Q: The target is flagellar assembly factor FliW from an Armatimonadota bacterium: MRVETTRFGPLEIEEATVLYLDRGLLGFGQYHRYVLLQSDENSPFRWLQCLDEPSLAFVVADPLQWFPDYTVHLSDADAAELELTGPDDAGICVVVTLPSRLEEMTANLLGPIIINVRTRRAAQVVLDDPRYHTRHPLVSGAPQRVPSAA

The starting nanobody, numbered sequentially, is: QVQLVESGGGLAKPGGSLRLSCVATGTDRIIFTAGWYRQAPGKDRELVAEIALFAKGKYADSVKGRFTISRDDAKNAVYLQMSDLKSEDTAVYYCNILLVRSTGGRVDEYEYWGQGTRVTVSS

This is the structural model for those sequences.
Amino acid sequence: MRVETTRFGPLEIEEATVLYLDRGLLGFGQYHRYVLLQSDENSPFRWLQCLDEPSLAFVVADPLQWFPDYTVHLSDADAAELELTGPDDAGICVVVTLPSRLEEMTANLLGPIIINVRTRRAAQVVLDDPRYHTRHPLVSGAPQRVPSAA
Amino acid sequence: QVQLVESGGGLAKPGGSLRLSCVATGTDRIIFTAGWYRQAPGKDRELVAEIALFAKGKYADSVKGRFTISRDDAKNAVYLQMSDLKSEDTAVYYCNILLVRSTGGRVDEYEYWGQGTRVTVSS
Repeated sequence: MRVETTRFGPLEIEEATVLYLDRGLLGFGQYHRYVLLQSDENSPFRWLQCLDEPSLAFVVADPLQWFPDYTVHLSDADAAELELTGPDDAGICVVVTLPSRLEEMTANLLGPIIINVRTRRAAQVVLDDPRYHTRHPLVSGAPQRVPSAA
Repeated sequence: QVQLVESGGGLAKPGGSLRLSCVATGTDRIIFTAGWYRQAPGKDRELVAEIALFAKGKYADSVKGRFTISRDDAKNAVYLQMSDLKSEDTAVYYCNILLVRSTGGRVDEYEYWGQGTRVTVSS
């Protein structure tokens, strides 16, 4: 299927890769359909691109690359909404804020995006854990050592 | 307003070296992805090297082991170190930069192309 984006122009994506967020993202609850785009396989970042608004996208990352002790405990209600049957069904990413200075980059560990990798249902879940907030600095501005595949 | 300042091109002999620079000024955004493309007369523009934030550089097969892309994020700058230059490296080289700022879920991004820097390799 064709997706319009302001940053990359029109793209062709597989319909099977579309993520469905029934509640949308916080502050953007009217938008339900997203795709994860990776323009560079060596980059620790991906784009969570809205399908229905070409200018709306989020930079996201795998929190475990930066915060290896990060732990998500889903409520039974959240797990049921996402149709999760076990931990192997779930993917996770967090929104990253890219300000004007690289050393000021932060991750939202309070509100992770949980993805059922089988059904493509997803939700932004607000955790009830006092360790986490919306502006965790990325350590040294670099991910943990990422081996080159080449 | 954003400007890309390119420098470092010129004439080189086979086996020589040049260092291309591309600096983004007039912006409060960071370089997310940057690359160098080249275009020889009568040919299509081709990717030479590319580097994303926190990633290793990627290279066209024809330049692997001879060219190194790097970035200095404090200066919003990207560099292409060209070594062991060959006549087939003769082209106009274009800097391409994606500048990004992201706050509260909205992404502000703009792609910019340099005006081009001529590199000529001849004996």

A: All structures and binding effects here are computed predictions, not laboratory measurements.

Q: Would you expect the binder substitutions Phe32→Tyr, Ala55→Tyr and Glu109→Thr to destabilise the complex?

A: Yes, likely severely, and no reliable pose emerges. Tyr32 may push a hydroxyl into the target's hydrophobic Phe45, Trp47, Val59 and Leu98, while neutral Thr109 cannot keep glutamate's salt bridge to target Arg7. The starting design remains the parent sequence, which only an improved variant replaces.

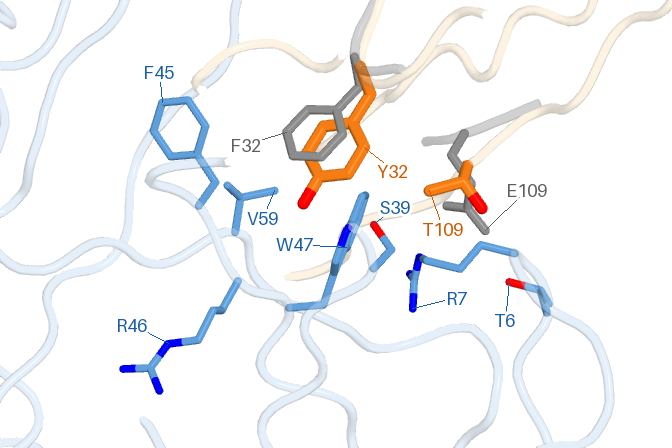
Phe32→Tyr and Glu109→Thr overlaid on the parent's pose near target Arg7 and Trp47, with old side chains gray, new ones orange and target residues blue. Dashes in these pictures mark polar contacts in a single prediction; a bond that most other predictions lack is treated as absent in the text.

Q: True or false: Lys58→Asp with Ser102→Lys changes binding very little.

A: False; predicted binding deteriorates sharply, leaving the pose uncertain. Binder Lys58 pairs with target Asp40, which aspartate would probably repel. Lysine at 102 may also disturb serine's backbone hydrogen bond to target Leu98.

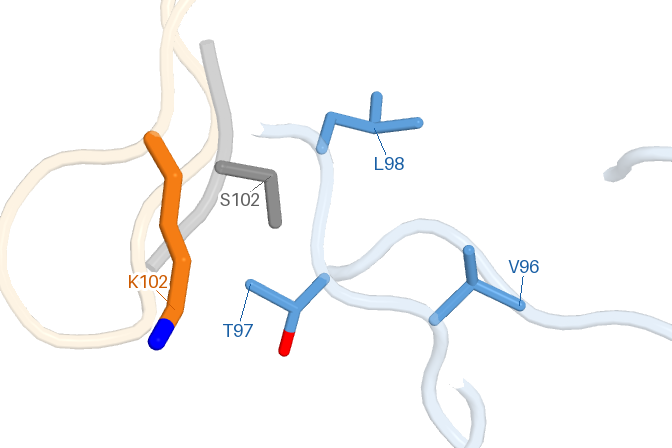
Ser102→Lys near target Val96, Thr97 and Leu98.

Q: With Ile30→Ala, Ala52→Lys and Ser102→Gly, is binding tightened or loosened?

A: Greatly loosened, in the prediction, with no dependable placement. Binder Ile30 and Ser102 both rest against target Leu98, so trimming them plausibly sacrifices packing. Lysine may be too large for alanine's place beside target Asp40.

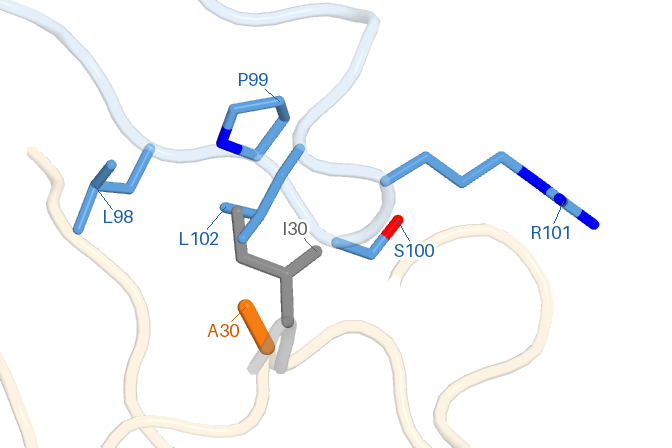
Ile30→Ala near target Leu98 through Leu102.

Q: Do Phe32→Trp, Ser102→Ala and Glu109→Asp weaken or strengthen binding?

A: They strengthen predicted binding, and all three enter the parent sequence. Trp32 meets the same four hydrophobic target residues as phenylalanine, perhaps filling the space better. Ala102 keeps the backbone bond to target Leu98, which needs no serine hydroxyl. Asp109 loses hydrogen bonds to target Thr6 and the Arg7 backbone, but keeps the salt bridge and touches Trp47. No single substitution can take the credit.

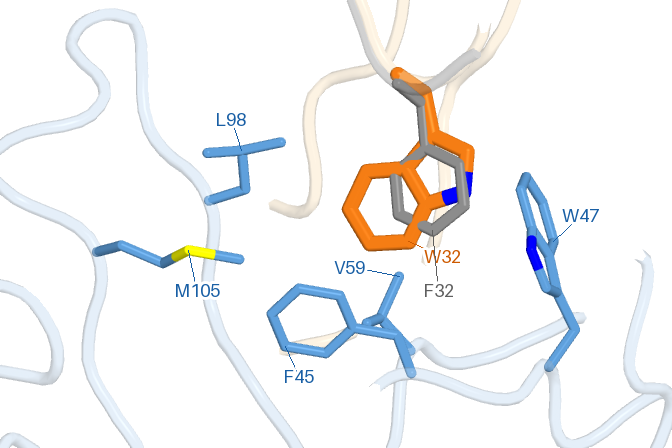
Phe32→Trp among target Phe45, Trp47, Val59 and Leu98.

Q: Could you say whether Ala52→Pro with Asp108→Glu is favourable for binding?

A: Yes, it is predicted favourable, and both carry forward. Pro52 still lies against target Asp40 and may stiffen CDR2; neither residue at 108 makes lasting contact. Elsewhere, binder Ile30 reaches target Met105, Thr103 meets target Thr97, and Gly105 forms a backbone hydrogen bond with target Ala57, although binder Val100 and Arg106 lose contacts.

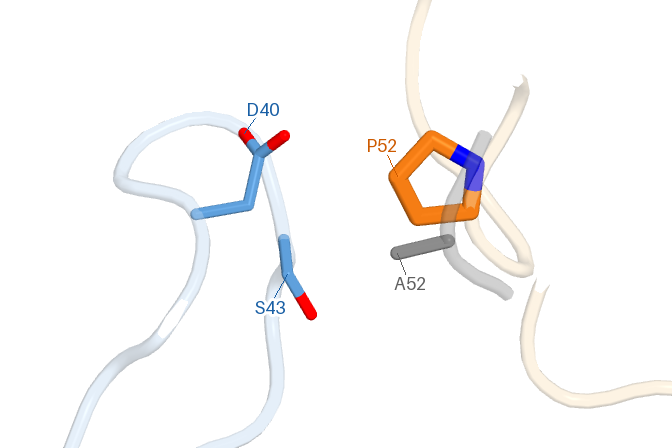
Ala52→Pro beside target Asp40 and Ser43.

Q: Do Phe54→Asn and Val107→Asp damage the interface?

A: Yes, binding likely suffers badly, and the pose is unresolved. Phe54 nestles among target Pro44, Phe45, Trp66, Leu102 and Met105, while Val107 contacts target Arg7, Trp47 and Ala57. Polar replacements presumably suit these largely nonpolar surfaces poorly.

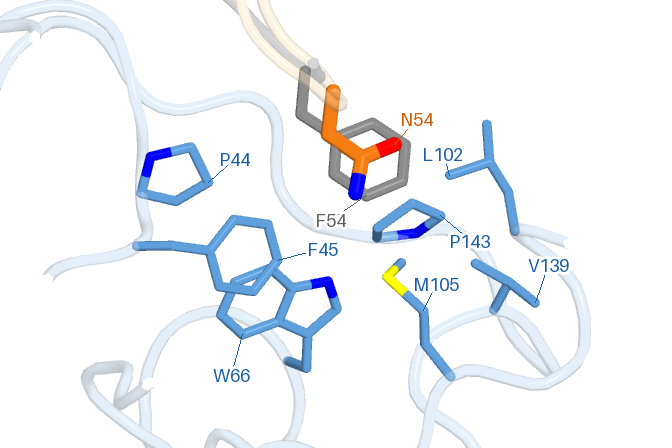
Phe54→Asn near target Phe45, Trp66 and Met105.

Q: Would you expect Gly105→Tyr and Asp109→Trp to destabilise the complex?

A: Yes, likely by a lot. Tyr105 trades the backbone bond for contacts with target Phe28, Phe58 and Val95. Trp109 touches target Arg7 and Trp47 but cannot form a salt bridge, and binder Lys58 also loses its bridge to target Asp40. The added packing apparently cannot compensate.

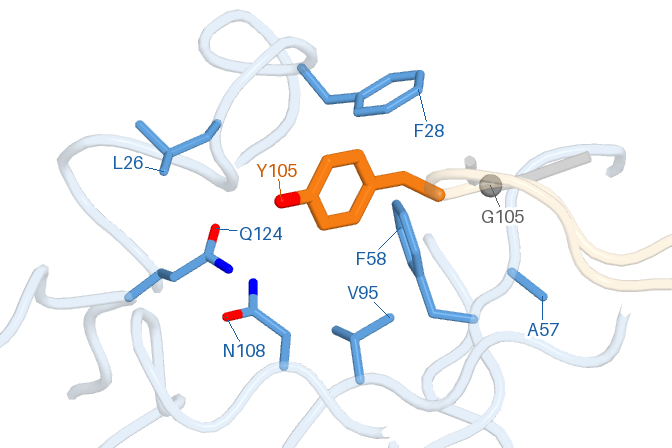
Gly105→Tyr near target Phe28, Ala57, Phe58 and Val95.

Q: True or false: Asp28→Tyr with Gly105→Ile hardly alters binding.

A: False; modelled binding falls steeply. Binder position 28 stays peripheral, while Ile105 touches target Phe28 and loses the backbone bond. The binder shifts, with Thr103 leaving target Thr97 and Val107 leaving target Ala57, suggesting that bulk at 105 displaces CDR3.

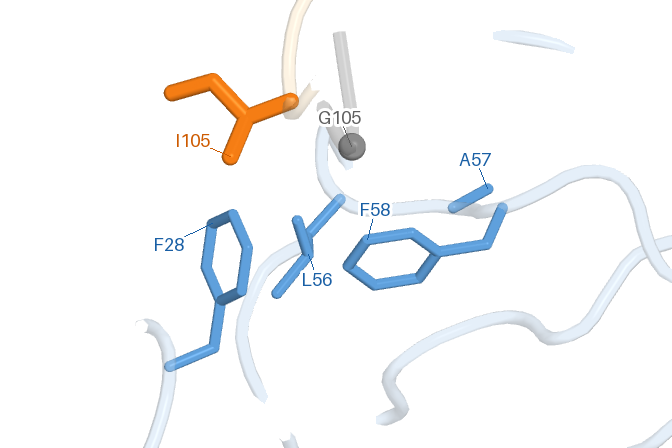
Gly105→Ile near target Phe28, Ala57 and Phe58.

Q: With Arg29→Lys and Phe54→Trp, is binding tightened or loosened?

A: Tightened, according to the prediction, so both join the parent sequence. Trp54 keeps phenylalanine's partners and adds target Leu138 and Val139, whereas either residue at 29 only grazes target Ser100. Broader hydrophobic coverage is a plausible cause, though not an isolated one. Binder Val100 regains target Leu98, and Gly105 loses its backbone bond, so that bond seems dispensable.

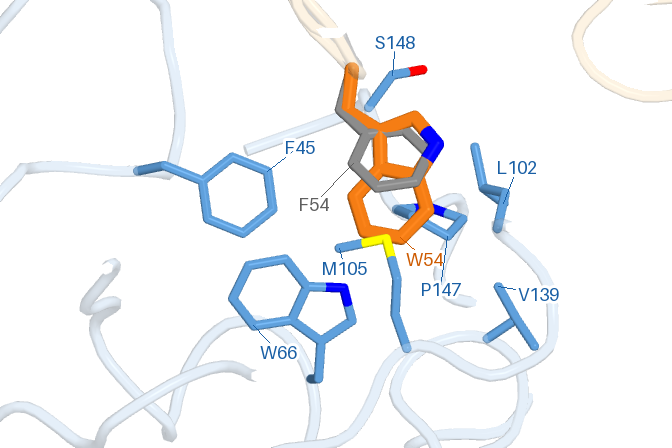
Phe54→Trp among target Phe45, Trp66, Met105 and Val139.

Q: Do Ile30→Pro, Arg101→Gly and Gly104→Ala weaken or strengthen binding?

A: They greatly weaken predicted binding, with no trustworthy pose. Ile30 lies along target Leu98, Pro99, Arg101, Leu102 and Met105, a fit that proline may distort. Glycine also removes binder Arg101's side chain from beside target Pro99.

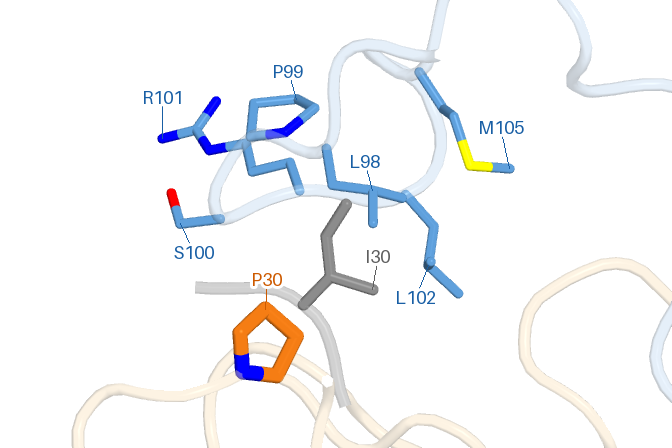
Ile30→Pro near target Leu98, Pro99 and Met105.

Q: Is Leu53→Ile with Arg106→Ile a favourable change?

A: No, it is computed to be highly unfavourable, and the binder's placement is unclear. Leu53 fits against target Phe45, Leu102 and Met105, where isoleucine's different branching may sit badly. Binder Arg106 has no persistent partner, so contacts cannot explain any effect there.

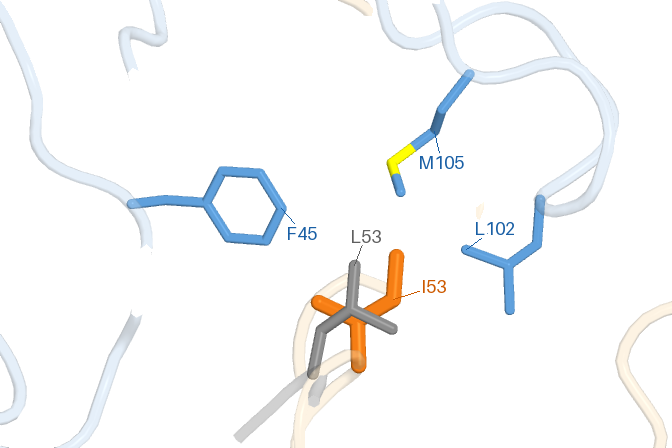
Leu53→Ile beside target Phe45, Leu102 and Met105.

Q: Can you tell whether Gly104→Gln and Asp109→Lys damage the interface?

A: Yes, binding likely suffers heavily. Lys109 touches target Phe8 and Trp47 but forfeits the salt bridge to Arg7, which it may now repel. Binder position 104 remains marginal, and Ile30 loses target Pro99.

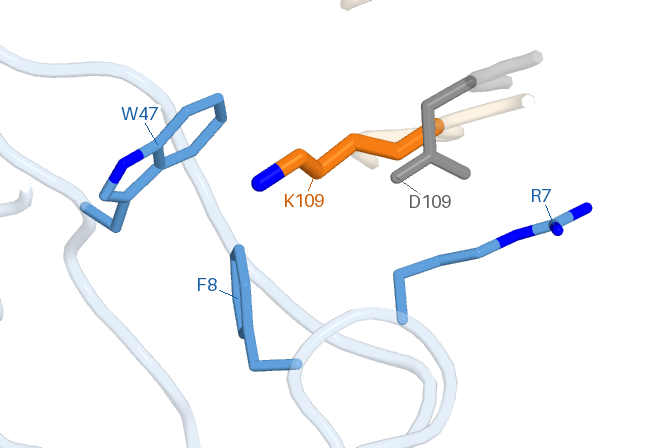
Asp109→Lys near target Arg7, Phe8 and Trp47.

Q: Would you expect Val100→Gly and Arg106→Phe to destabilise the complex?

A: Yes, likely strongly, with no settled pose. Glycine removes the valine side chain that meets target Leu98 and may slacken CDR3. Phenylalanine's role is unclear, since binder Arg106 lacks stable contacts.

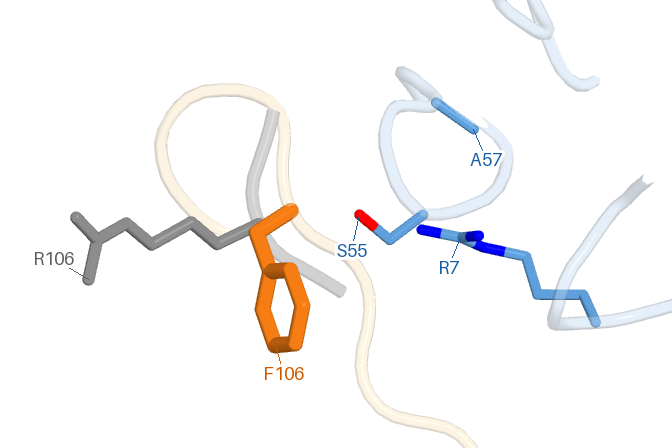
Arg106→Phe near target Arg7, Ser55 and Ala57.

Q: True or false: Lys58→Ser, Arg101→Tyr and Val107→Glu change binding very little.

A: False; expected binding is far poorer, and the geometry is uncertain. Serine cannot preserve the salt bridge to target Asp40, and glutamate puts charge where valine covers target Trp47 and Ala57. Tyrosine might also disturb the contact with target Pro99.

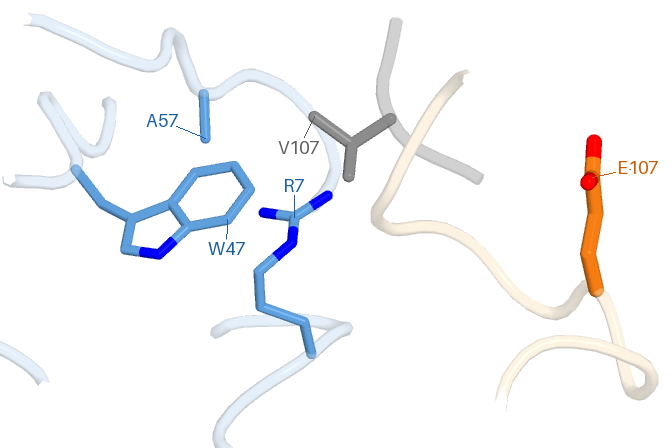
Val107→Glu overlaid on the parent's pose near target Arg7, Trp47 and Ala57.

Q: With Ile30→Val, Leu53→Val and Thr103→Asp, is binding tightened or loosened?

A: Much loosened, as modelled, and the binder moves. Val30 retains only target Leu98 and Arg101, Val53 only target Leu102, and Asp103 scarcely reaches target Thr97. Binder Trp54 leaves target Trp66 and picks up Asp40 and Ser43. The valines may be too short to hold the original fit.

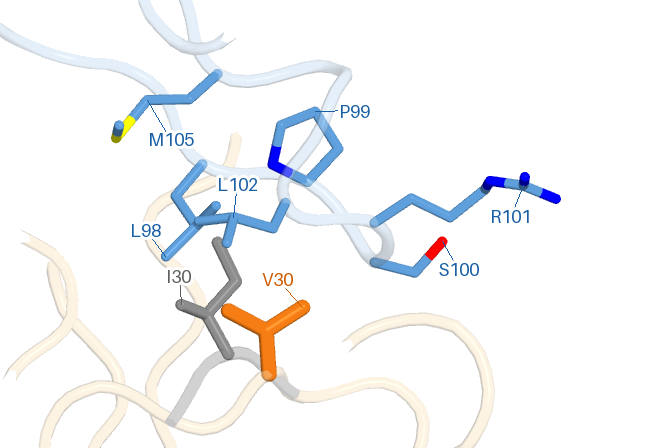
Ile30→Val near target Leu98, Arg101 and Met105.

Q: Do Asp28→Thr and Gly104→Leu weaken or strengthen binding?

A: They weaken predicted binding considerably. Both positions merely brush the target before and after. Binder Val100 loses target Leu98, but the contacts do little to explain so large a drop.

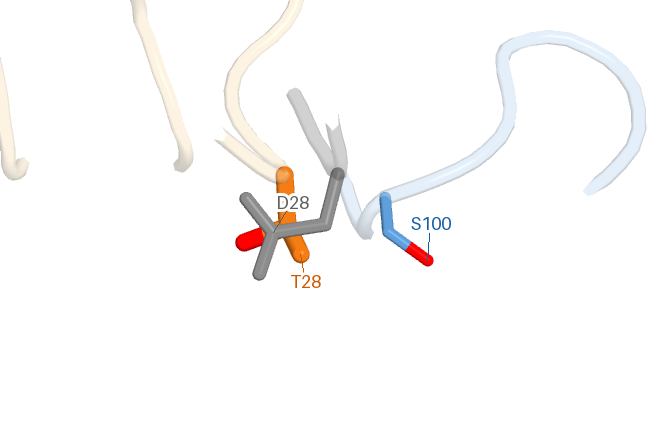
Asp28→Thr near target Ser100.

Q: Are Ala55→Asp, Lys58→Glu and Val107→Pro favourable for binding?

A: No, they are predicted to be very unfavourable. Binder position 55 loses target Asn42, and 58 loses its salt bridge to target Asp40, which plausibly repels both new acids. Pro107 keeps target Trp47 and Ala57 but loses Arg7, and binder Ile30 slips off target Pro99 and Met105.

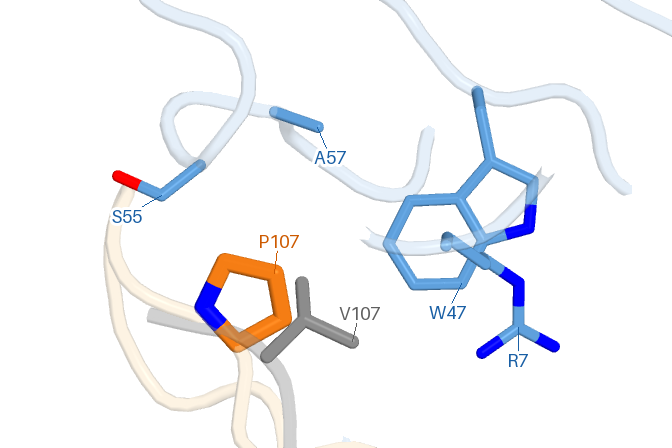
Val107→Pro near target Arg7, Trp47 and Ala57.

Q: Which design is best overall?

A: The one combining Arg29→Lys, Phe32→Trp, Ala52→Pro, Phe54→Trp, Ser102→Ala, Asp108→Glu and Glu109→Asp. Its interface is confidently modelled and its predicted binding far exceeds the start's: QVQLVESGGGLAKPGGSLRLSCVATGTDKIIWTAGWYRQAPGKDRELVAEIPLWAKGKYADSVKGRFTISRDDAKNAVYLQMSDLKSEDTAVYYCNILLVRATGGRVEDYEYWGQGTRVTVSS

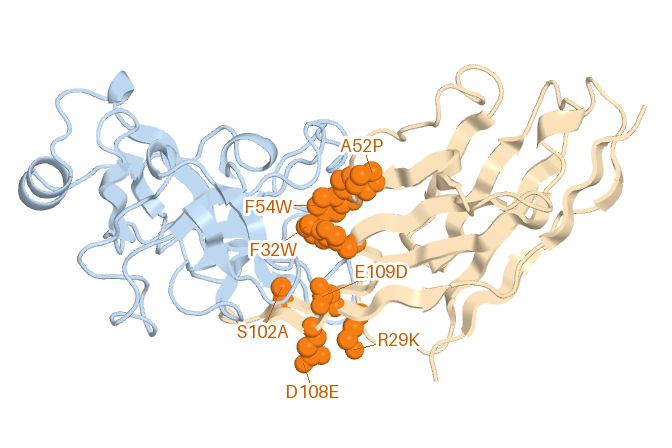
The final complex, with the target pale blue, the binder pale orange and substituted side chains as orange spheres.

Q: What does this target want from a binder?

A: The predictions favour large aromatics at binder positions 32 and 54, with one tryptophan against target Phe45, Trp47, Val59 and Leu98 and the other reaching Trp66, Leu138 and Val139. Around them, they favour the binder's aliphatic Ile30, Leu53, Val100 and Val107, a compact Pro52, and a small Ala102 whose backbone bonds to target Leu98. They also favour two salt bridges: a positive residue at binder 58 facing target Asp40, and an acid at binder 109 facing target Arg7.

Variants fare poorly when they shorten those hydrophobic side chains or make them polar, break either charge pair, add acids near target Asp40, or enlarge binder Gly104 or Gly105. Because the substitutions come in groups, each individual preference remains an inference.